# A nanobody on the helix and sheet of Mucorales LAMTOR5

The nanobody covers a surface where a helix meets a β-sheet, with hydrophobic side chains along the seam and polar and basic ones around it. This surface belongs to late endosomal/lysosomal adaptor and MAPK and MTOR activator 5 (LAMTOR5) from Mucorales. Every structure and every effect on binding here is computed, not measured.

Target sequence: METELNTTLDNIAGKDGVKGVLIADTAGLCLGSRGIASPESAPFITSVASASRSLQQEPSETDPTITIDYGNSKVIIRNHTGFALAVYF

Starting nanobody: QVQLVESGGGLVQPGGSLRLSCAASGFTFRIYRMTWVRQAPGKGPEWIADILDDGPIYRDDSTKGRFTISRDNAKNTLYLQMTSLKPEDTALYYCTADFGSEPGGFENADYRGPGTQVTVSS

Predicted structure:
């Protein structure tokens, strides 16, 4: 049972200003989502997270956090071992 | 059921070392920012350090260089290695978890453990 994942998704989705949240695995599969985050976005979230790691200049640096700012909204994408997390504001 | 359970506290002489652990369950540990906080009687909480995938941030000058925060995401466990302990380090040490929506910023804890007592005395 993905009870821990659901607890985490609910917690993030309940924070002030969060409009959606999505977790995608390294193959682009949506592991879970809440709010305005479309499960169909998972492959794109995975691709952005993967591409961002290829831009690193120092292999010892932590994986990047990506912010895509649309002006009136934004998406923050964080790399984690085995998946990517996207939070929509 | 979310749980954070600290261990490793105790009585230690000045100059000694201790390693604290915080065992976590019930949530996806590796995406949370984990924090060590201490509180001595009659004093406010002191944020020692926190850690997310972008590495540790040490928040308290008095422990910087002596205390090391680390985590093992495979074991869902947070650690605090303490060295060169002083009587003023005597406090209740507890861990907290939060999402860490702004890197380097403070956030109210989503989850908090009951703490483990550290007493540094001759």
């Amino acid at each position: 049972m993905e009870t821990e994942l659901n607890t985490t998704l609910d917690n993030i989705a309940g924070k002030d200003g969060v409009k959606g949240v999505l977790i995608a695995d390294t193959a682009g599969l949506c592991l879970g989502s809440r709010g305005i985050a479309s499960p169909e976005s998972a492959p794109f979230i995975t691709s952005v997270a993967s591409a961002s790691r290829s831009l690193q200049q120092e292999p010892s640096e932590t994986d990047p956090t990506i912010t895509i700012d649309y002006g009136n909204s934004k998406v923050i994408i964080r790399n984690h071992t085995g998946f990517a997390l996207a939070v929509y504001f | 059921q979310v749980q954070l359970v600290e261990s490793g506290g105790g009585l230690v002489q000045p100059g000694g070392s201790l390693r604290l652990s915080c065992a976590a369950s019930g949530f996806t540990f590796r995406i949370y920012r984990m924090t060590w906080v201490r509180q001595a009687p009659g004093k406010g909480p002191e944020w020692i350090a926190d850690i997310l995938d972008d590495g540790p941030i040490y928040r308290d000058d008095s422990t910087k260089g002596r205390f090391t925060i680390s985590r093992d995401n495979a074991k869902n466990t947070l650690y605090l290695q303490m060295t060169s302990l002083k009587p003023e380090d005597t406090a209740l040490y507890y861990c907290t978890a939060d999402f860490g929506s702004e890197p380097g910023g403070f956030e109210n804890a989503d989850y908090r453990g009951p703490g483990t007592q550290v007493t540094v005395s001759s």

Numbering runs sequentially along each chain and follows no antibody scheme. Each candidate makes one mutation in the template, the best design so far, within the binding loops CDR1, CDR2 or CDR3.

## CDR1 and CDR3 along the helix

What does F27W do in CDR1? It is expected to give a weaker binder, so the template stays. Phenylalanine only grazes target E4 and T8, and with tryptophan the complex cannot be modelled reliably. The larger double ring may be hard to fit beside the helix.

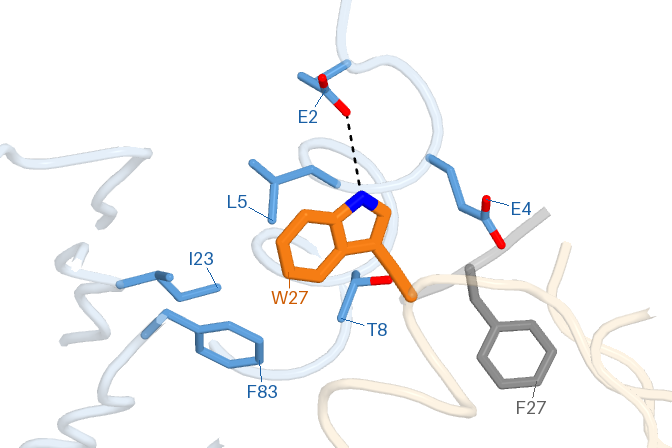
F27W is shown with the old side chain gray, the new one orange and target residues, including E4, T8 and F83, blue. Throughout, dashed lines are the polar contacts of just the one model drawn; a bond that most other predictions lack is treated as absent in the text.

How does D110T in CDR3 compare with the template? This candidate is expected to be a much weaker binder and is dropped. Aspartate hydrogen-bonds to target N11 and forms a salt bridge with target K15. Threonine yields no dependable pose, plausibly because a neutral side chain cannot replace that charge pair.

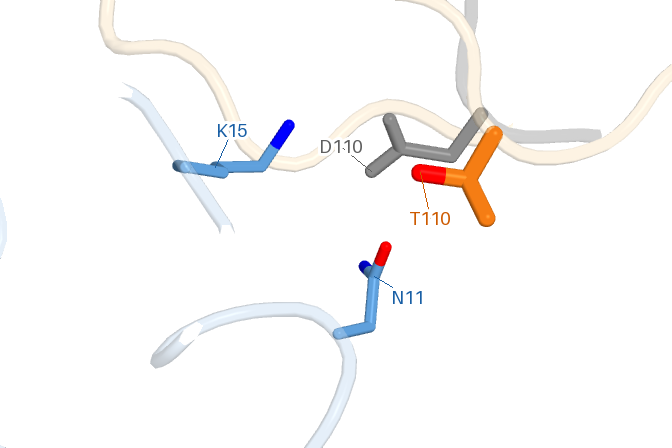
D110T is laid onto the template's pose beside target N11 and K15.

And D110Y, at the same position? A much weaker binder is again expected, and aspartate stays. Tyrosine offers a hydroxyl on a bulky ring but no negative charge for target K15, which may be why its placement is uncertain.

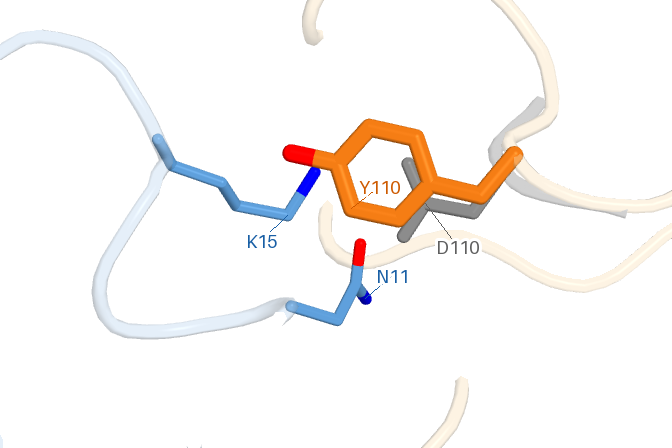
D110Y is overlaid on the template's pose near target N11 and K15.

What follows from T28H in CDR1? The candidate is expected to bind more weakly and is set aside. Threonine rests against target T8 and hydrogen-bonds to it through both backbone and side chain. Histidine gives no trustworthy pose, suggesting that its ring disrupts this close fit.

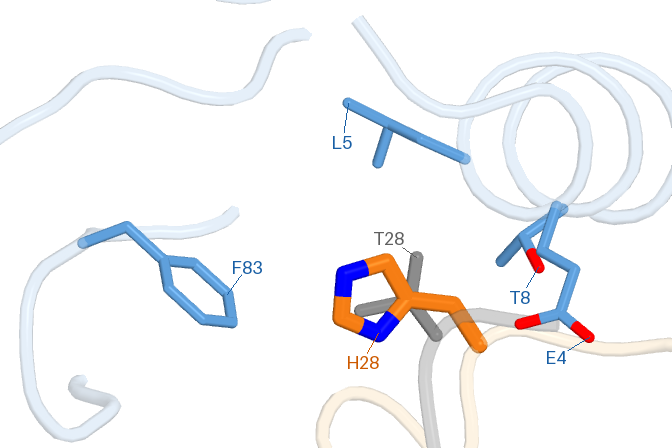
T28H appears with target E4, L5, T8 and F83.

## The rim of the interface

Does G55S in CDR2 change anything? It is expected to be about as strong a binder as the template and is not kept. Glycine and serine both just brush target loop residue T62. Binder F99 loses its packing against target R78, at no evident cost.

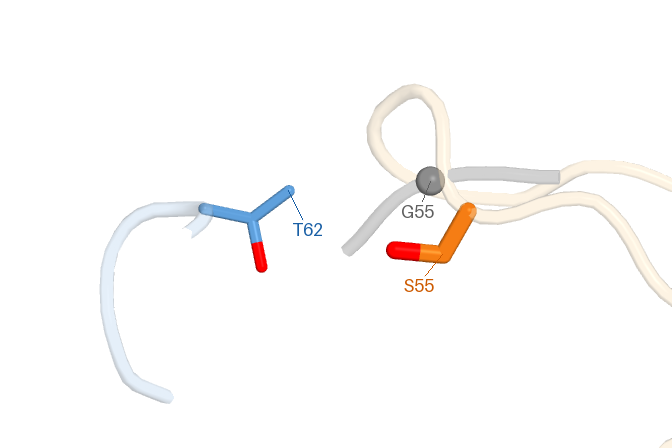
G55S is shown beside target T62.

What about G26V, at the start of CDR1? Here a much weaker binder is expected, so glycine remains. It makes only glancing contact with target E4 and T7, yet the valine candidate cannot be placed with confidence. The loop may need glycine's small size or backbone freedom.

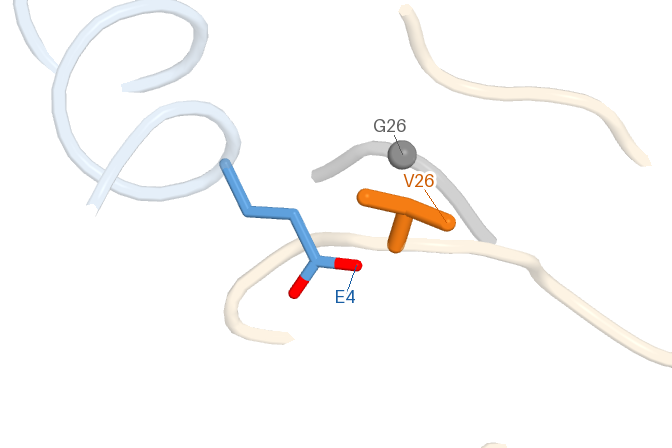
G26V is laid onto the template's pose next to target E4.

## CDR1 and CDR2 toward the sheet

How does R30A in CDR1 fare? It is expected to be a much stronger binder and becomes the template. Arginine hydrogen-bonds to the backbone of target T81 and leans on F83, whereas alanine scarcely reaches target R78, H80 and F83. Binder I31 gains packing against target L85, while binder F99 loses it against target R78. Removing a positive charge near that target arginine may outweigh the lost contacts.

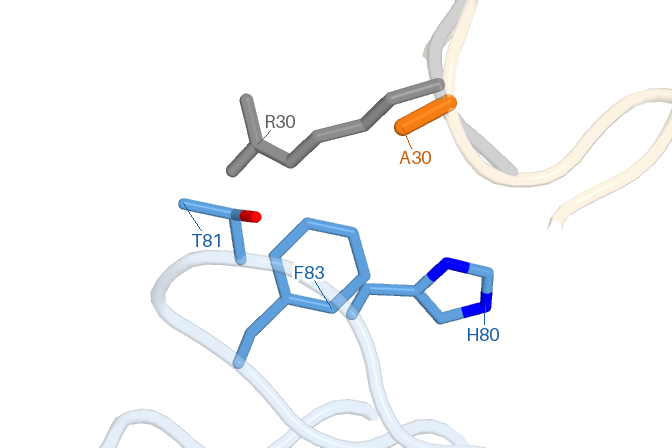
R30A is shown with target H80, T81 and F83.

What does I31A do, one position along? The expectation is a weaker binder, and isoleucine is retained. It nestles among target T8, H80, F83 and L85, while alanine keeps only the backbone hydrogen bond to target R78. Binder A30 gains a backbone hydrogen bond to target H80, and binder F99 stops packing against target K15. A methyl group probably leaves the seam underfilled.

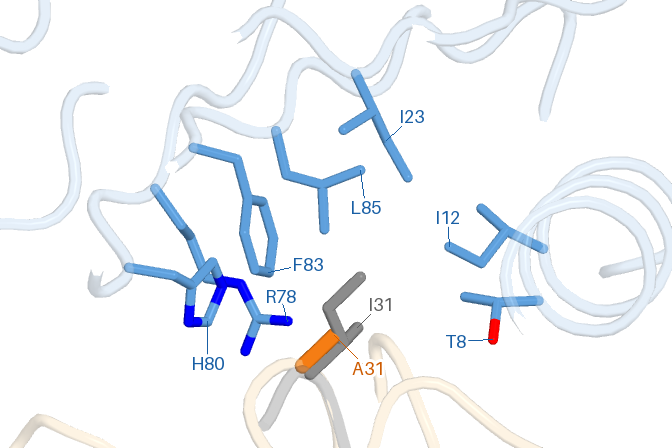
I31A sits among target T8, R78, H80, F83 and L85.

What is the effect of P56T in CDR2? This candidate is expected to be a stronger binder, making the template R30A/P56T. Neither residue touches the target consistently, but binder D53 now packs against target H80, and binder D54 gains a salt bridge to target R78. Replacing the rigid proline may let the loop position both aspartates better.

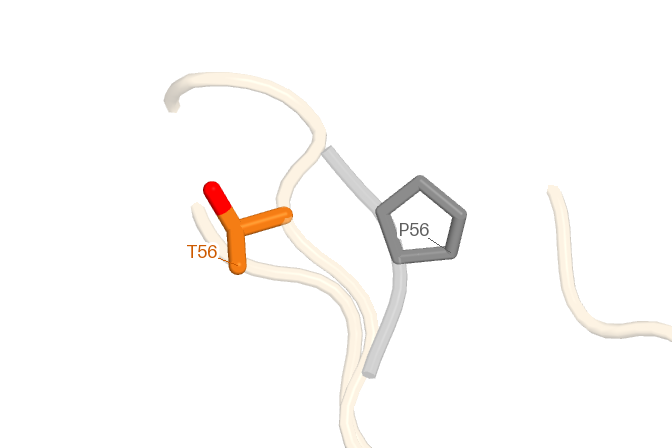
P56T is shown with no target residue near enough to draw.

Back in CDR1, how does I31F compare? It is expected to be a weaker binder and is not adopted. In this template isoleucine contacts target H80, F83 and L85. Phenylalanine keeps H80 and L85, adds T8 and I23, and loses F83. These contacts do not clearly explain the decline, though a rigid ring may fit the seam less well.

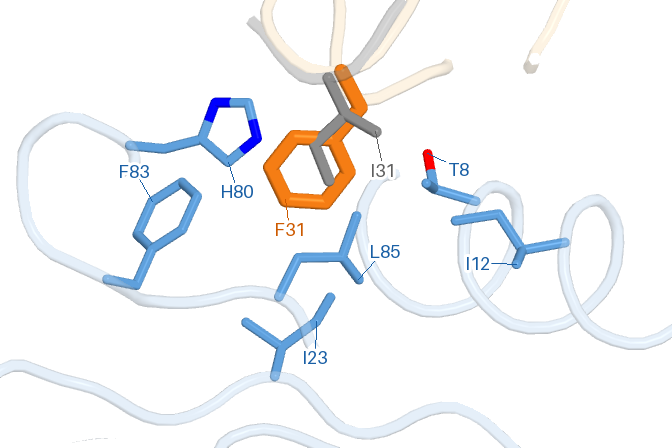
I31F appears among target T8, I23, H80, F83 and L85.

What happens with A30M? An about equally strong binder is expected, so alanine stays. Alanine now only skims target H80, while methionine lies against target F83. Since a long neutral side chain is tolerated, arginine's drawback was more likely its charge than its length.

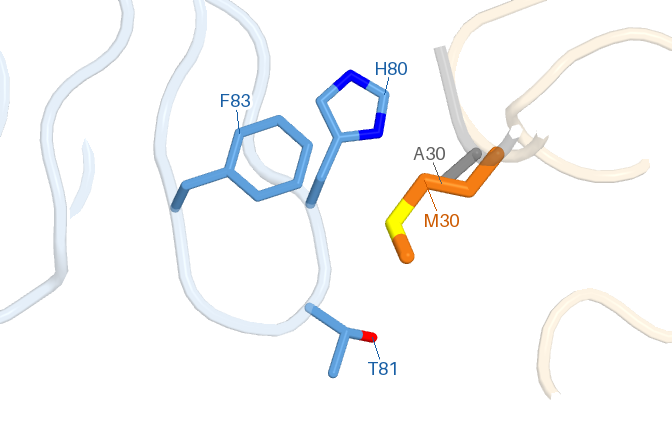
A30M is drawn with target H80, T81 and F83.

## CDR3 between helix and sheet

What does F99W do in CDR3? A stronger binder is expected, and the template becomes R30A/P56T/F99W. Both rings press against target I12 and K15, and both residues hydrogen-bond to K15 through the backbone. Tryptophan trades target L85 for V18 and V87, so its broader ring probably fills this hydrophobic patch more fully.

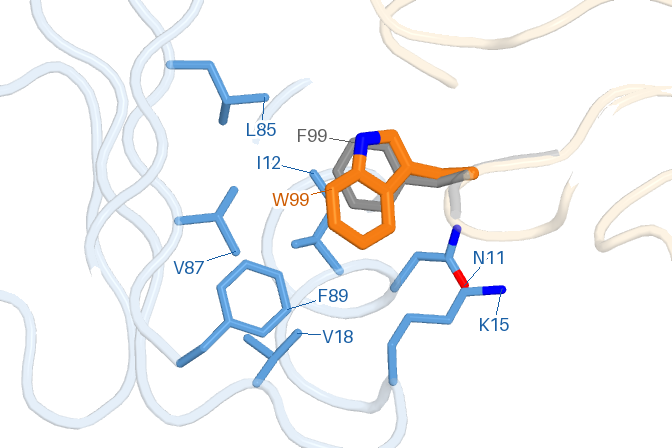
F99W is shown with target I12, K15, V18, L85 and V87.

How does W99M compare with that template? It is expected to be a much weaker binder, so tryptophan stays. Methionine holds on to target I12 and K15 but not V18 or V87, and a salt bridge from binder D98 to target K15 disappears. Hydrophobicity without a broad ring seems insufficient here.

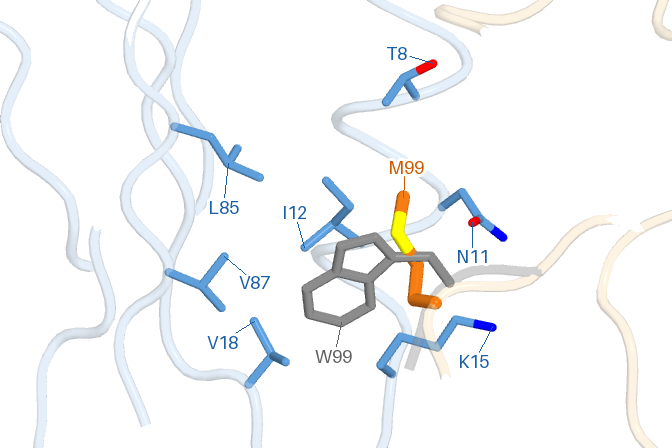
W99M appears with target I12, K15, V18 and V87.

## CDR1 on the helix face

Does F27Y make a difference? The candidate is expected to bind about as strongly as the template, which is unchanged. Tyrosine keeps the faint contacts with target E4 and T8 and adds an equally faint one with T7. Its hydroxyl appears to find no useful partner.

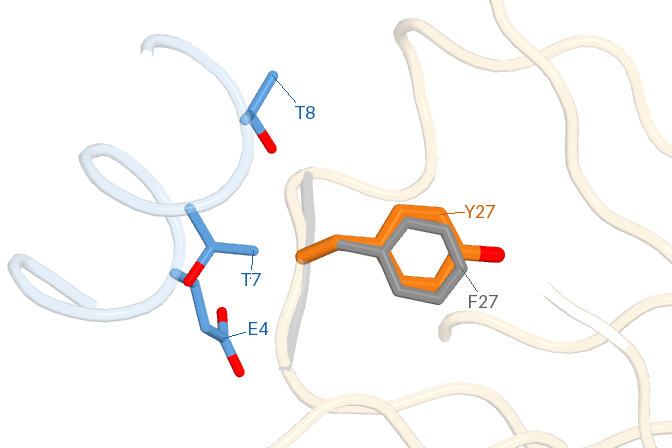
F27Y lies beside target E4, T7 and T8.

What about F27M? No real change in binding strength is expected, and phenylalanine remains. Methionine likewise grazes target E4 and T8. Around target T8, binder I31 gains packing and binder Y32 a hydrogen bond, while binder T28 loses a hydrogen bond. Position 27 apparently does not need a ring.

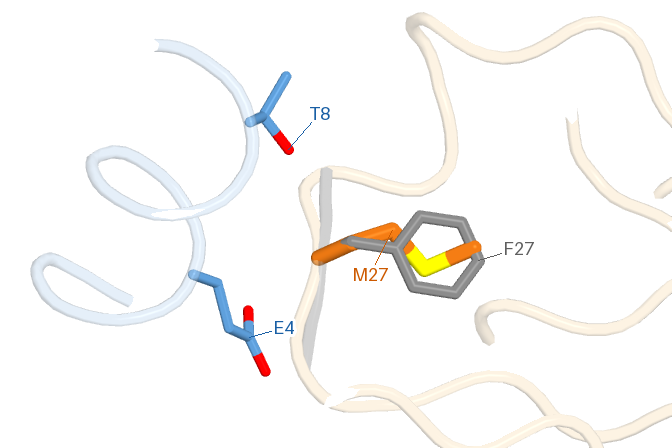
F27M is shown next to target E4 and T8.

How does Y32T, further along CDR1, turn out? It is expected to be a much weaker binder and is discarded. Tyrosine lies against target T8 and hydrogen-bonds to N11, whereas threonine gives no reliable pose. It also carries a hydroxyl but is probably too short to do either job.

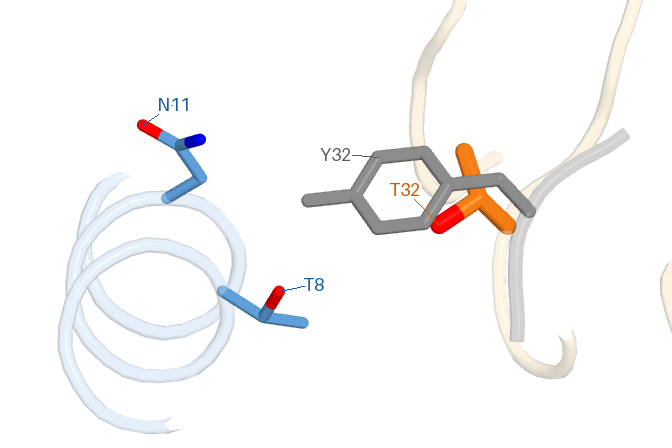
Y32T is drawn with target T8 and N11.

## Across the sheet and back to the helix

What does D53Q do in CDR2? A weaker binder is expected, so the template stands. Aspartate forms a salt bridge with target R78 and packs against H80. Glutamine keeps only the packing, and binder D54 loses its own bridge to R78 as well. The negative charge seems to help hold this loop against the arginine.

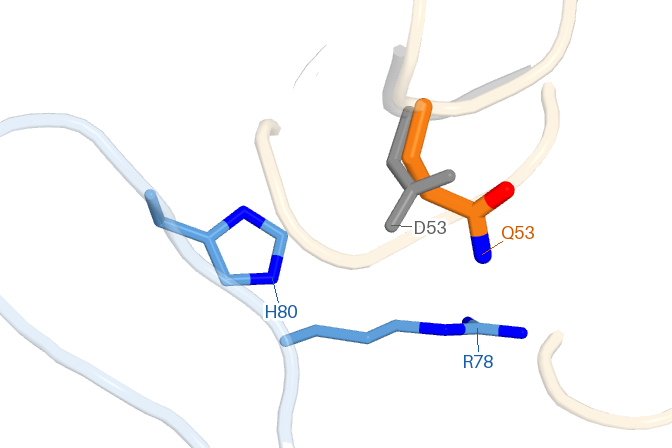
D53Q appears beside target R78 and H80.

How does I31L in CDR1 fare? It is expected to be a comparable binder and is not carried forward. Leucine meets target H80, F83 and L85 just as isoleucine does, although binder W99 loses contact with target V18. Aliphatic bulk appears to matter more than where the side chain branches.

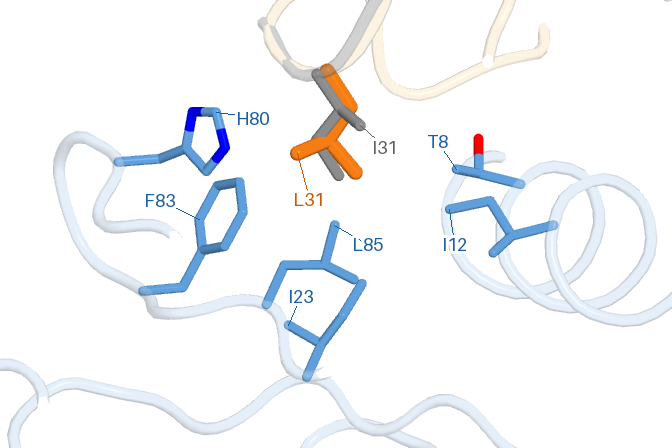
I31L sits among target T8, H80, F83 and L85.

What comes of D110N in CDR3? This candidate is expected to be a much weaker binder and is rejected. Aspartate engages both target N11 and K15, while asparagine manages only a hydrogen bond to K15. The two are nearly the same shape, so lost charge is the likeliest cause, consistent with D110T and D110Y.

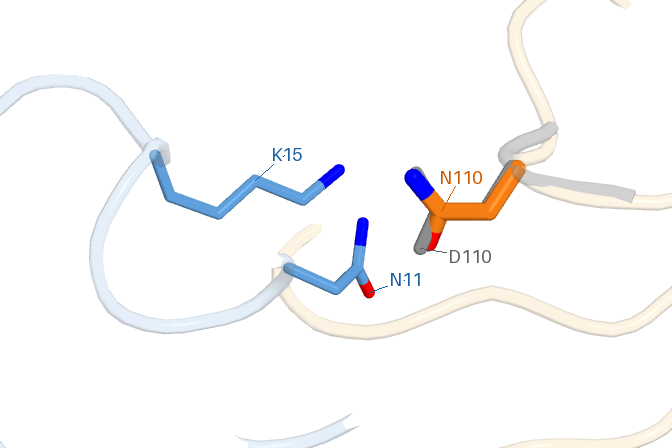
D110N is shown with target N11 and K15.

## The whole interface

The best design of the series is R30A/P56T/F99W. Its interface is modelled with confidence, and it is expected to be a much stronger binder than the starting nanobody.

Final nanobody: QVQLVESGGGLVQPGGSLRLSCAASGFTFAIYRMTWVRQAPGKGPEWIADILDDGTIYRDDSTKGRFTISRDNAKNTLYLQMTSLKPEDTALYYCTADWGSEPGGFENADYRGPGTQVTVSS

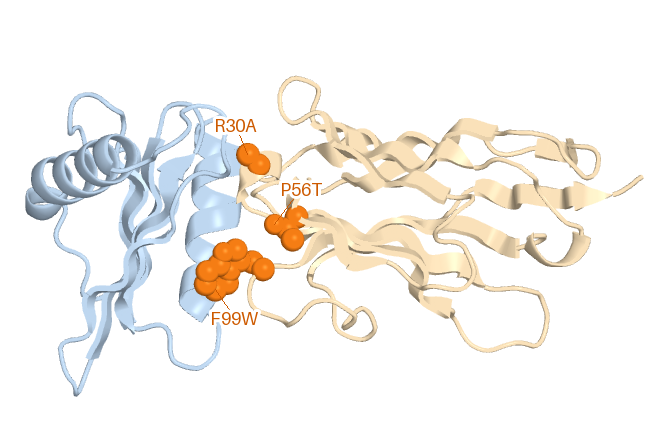
The final complex shows the target in pale blue and the binder in pale orange, with side chains that differ from the start as orange spheres.

The predictions favor a hydrophobic center flanked by acidic side chains. Binder position 99 does best with tryptophan, spanning target I12, K15, V18 and V87, and position 31 with isoleucine or leucine against target H80, F83 and L85. On one flank, binder D98 and D110 pair with target K15, and on the other, binder D53 and D54 pair with target R78. Along the helix, binder T28 hydrogen-bonds to target T8, and binder Y32 reaches target N11.

Around these contacts, the predictions favor glycine at binder position 26, a neutral residue such as alanine or methionine at 30, and threonine over proline at 56. They argue against removing the negative charge at 53 or especially 110, shrinking 31, 32 or 99, and placing tryptophan at 27, histidine at 28, arginine at 30 or phenylalanine at 31.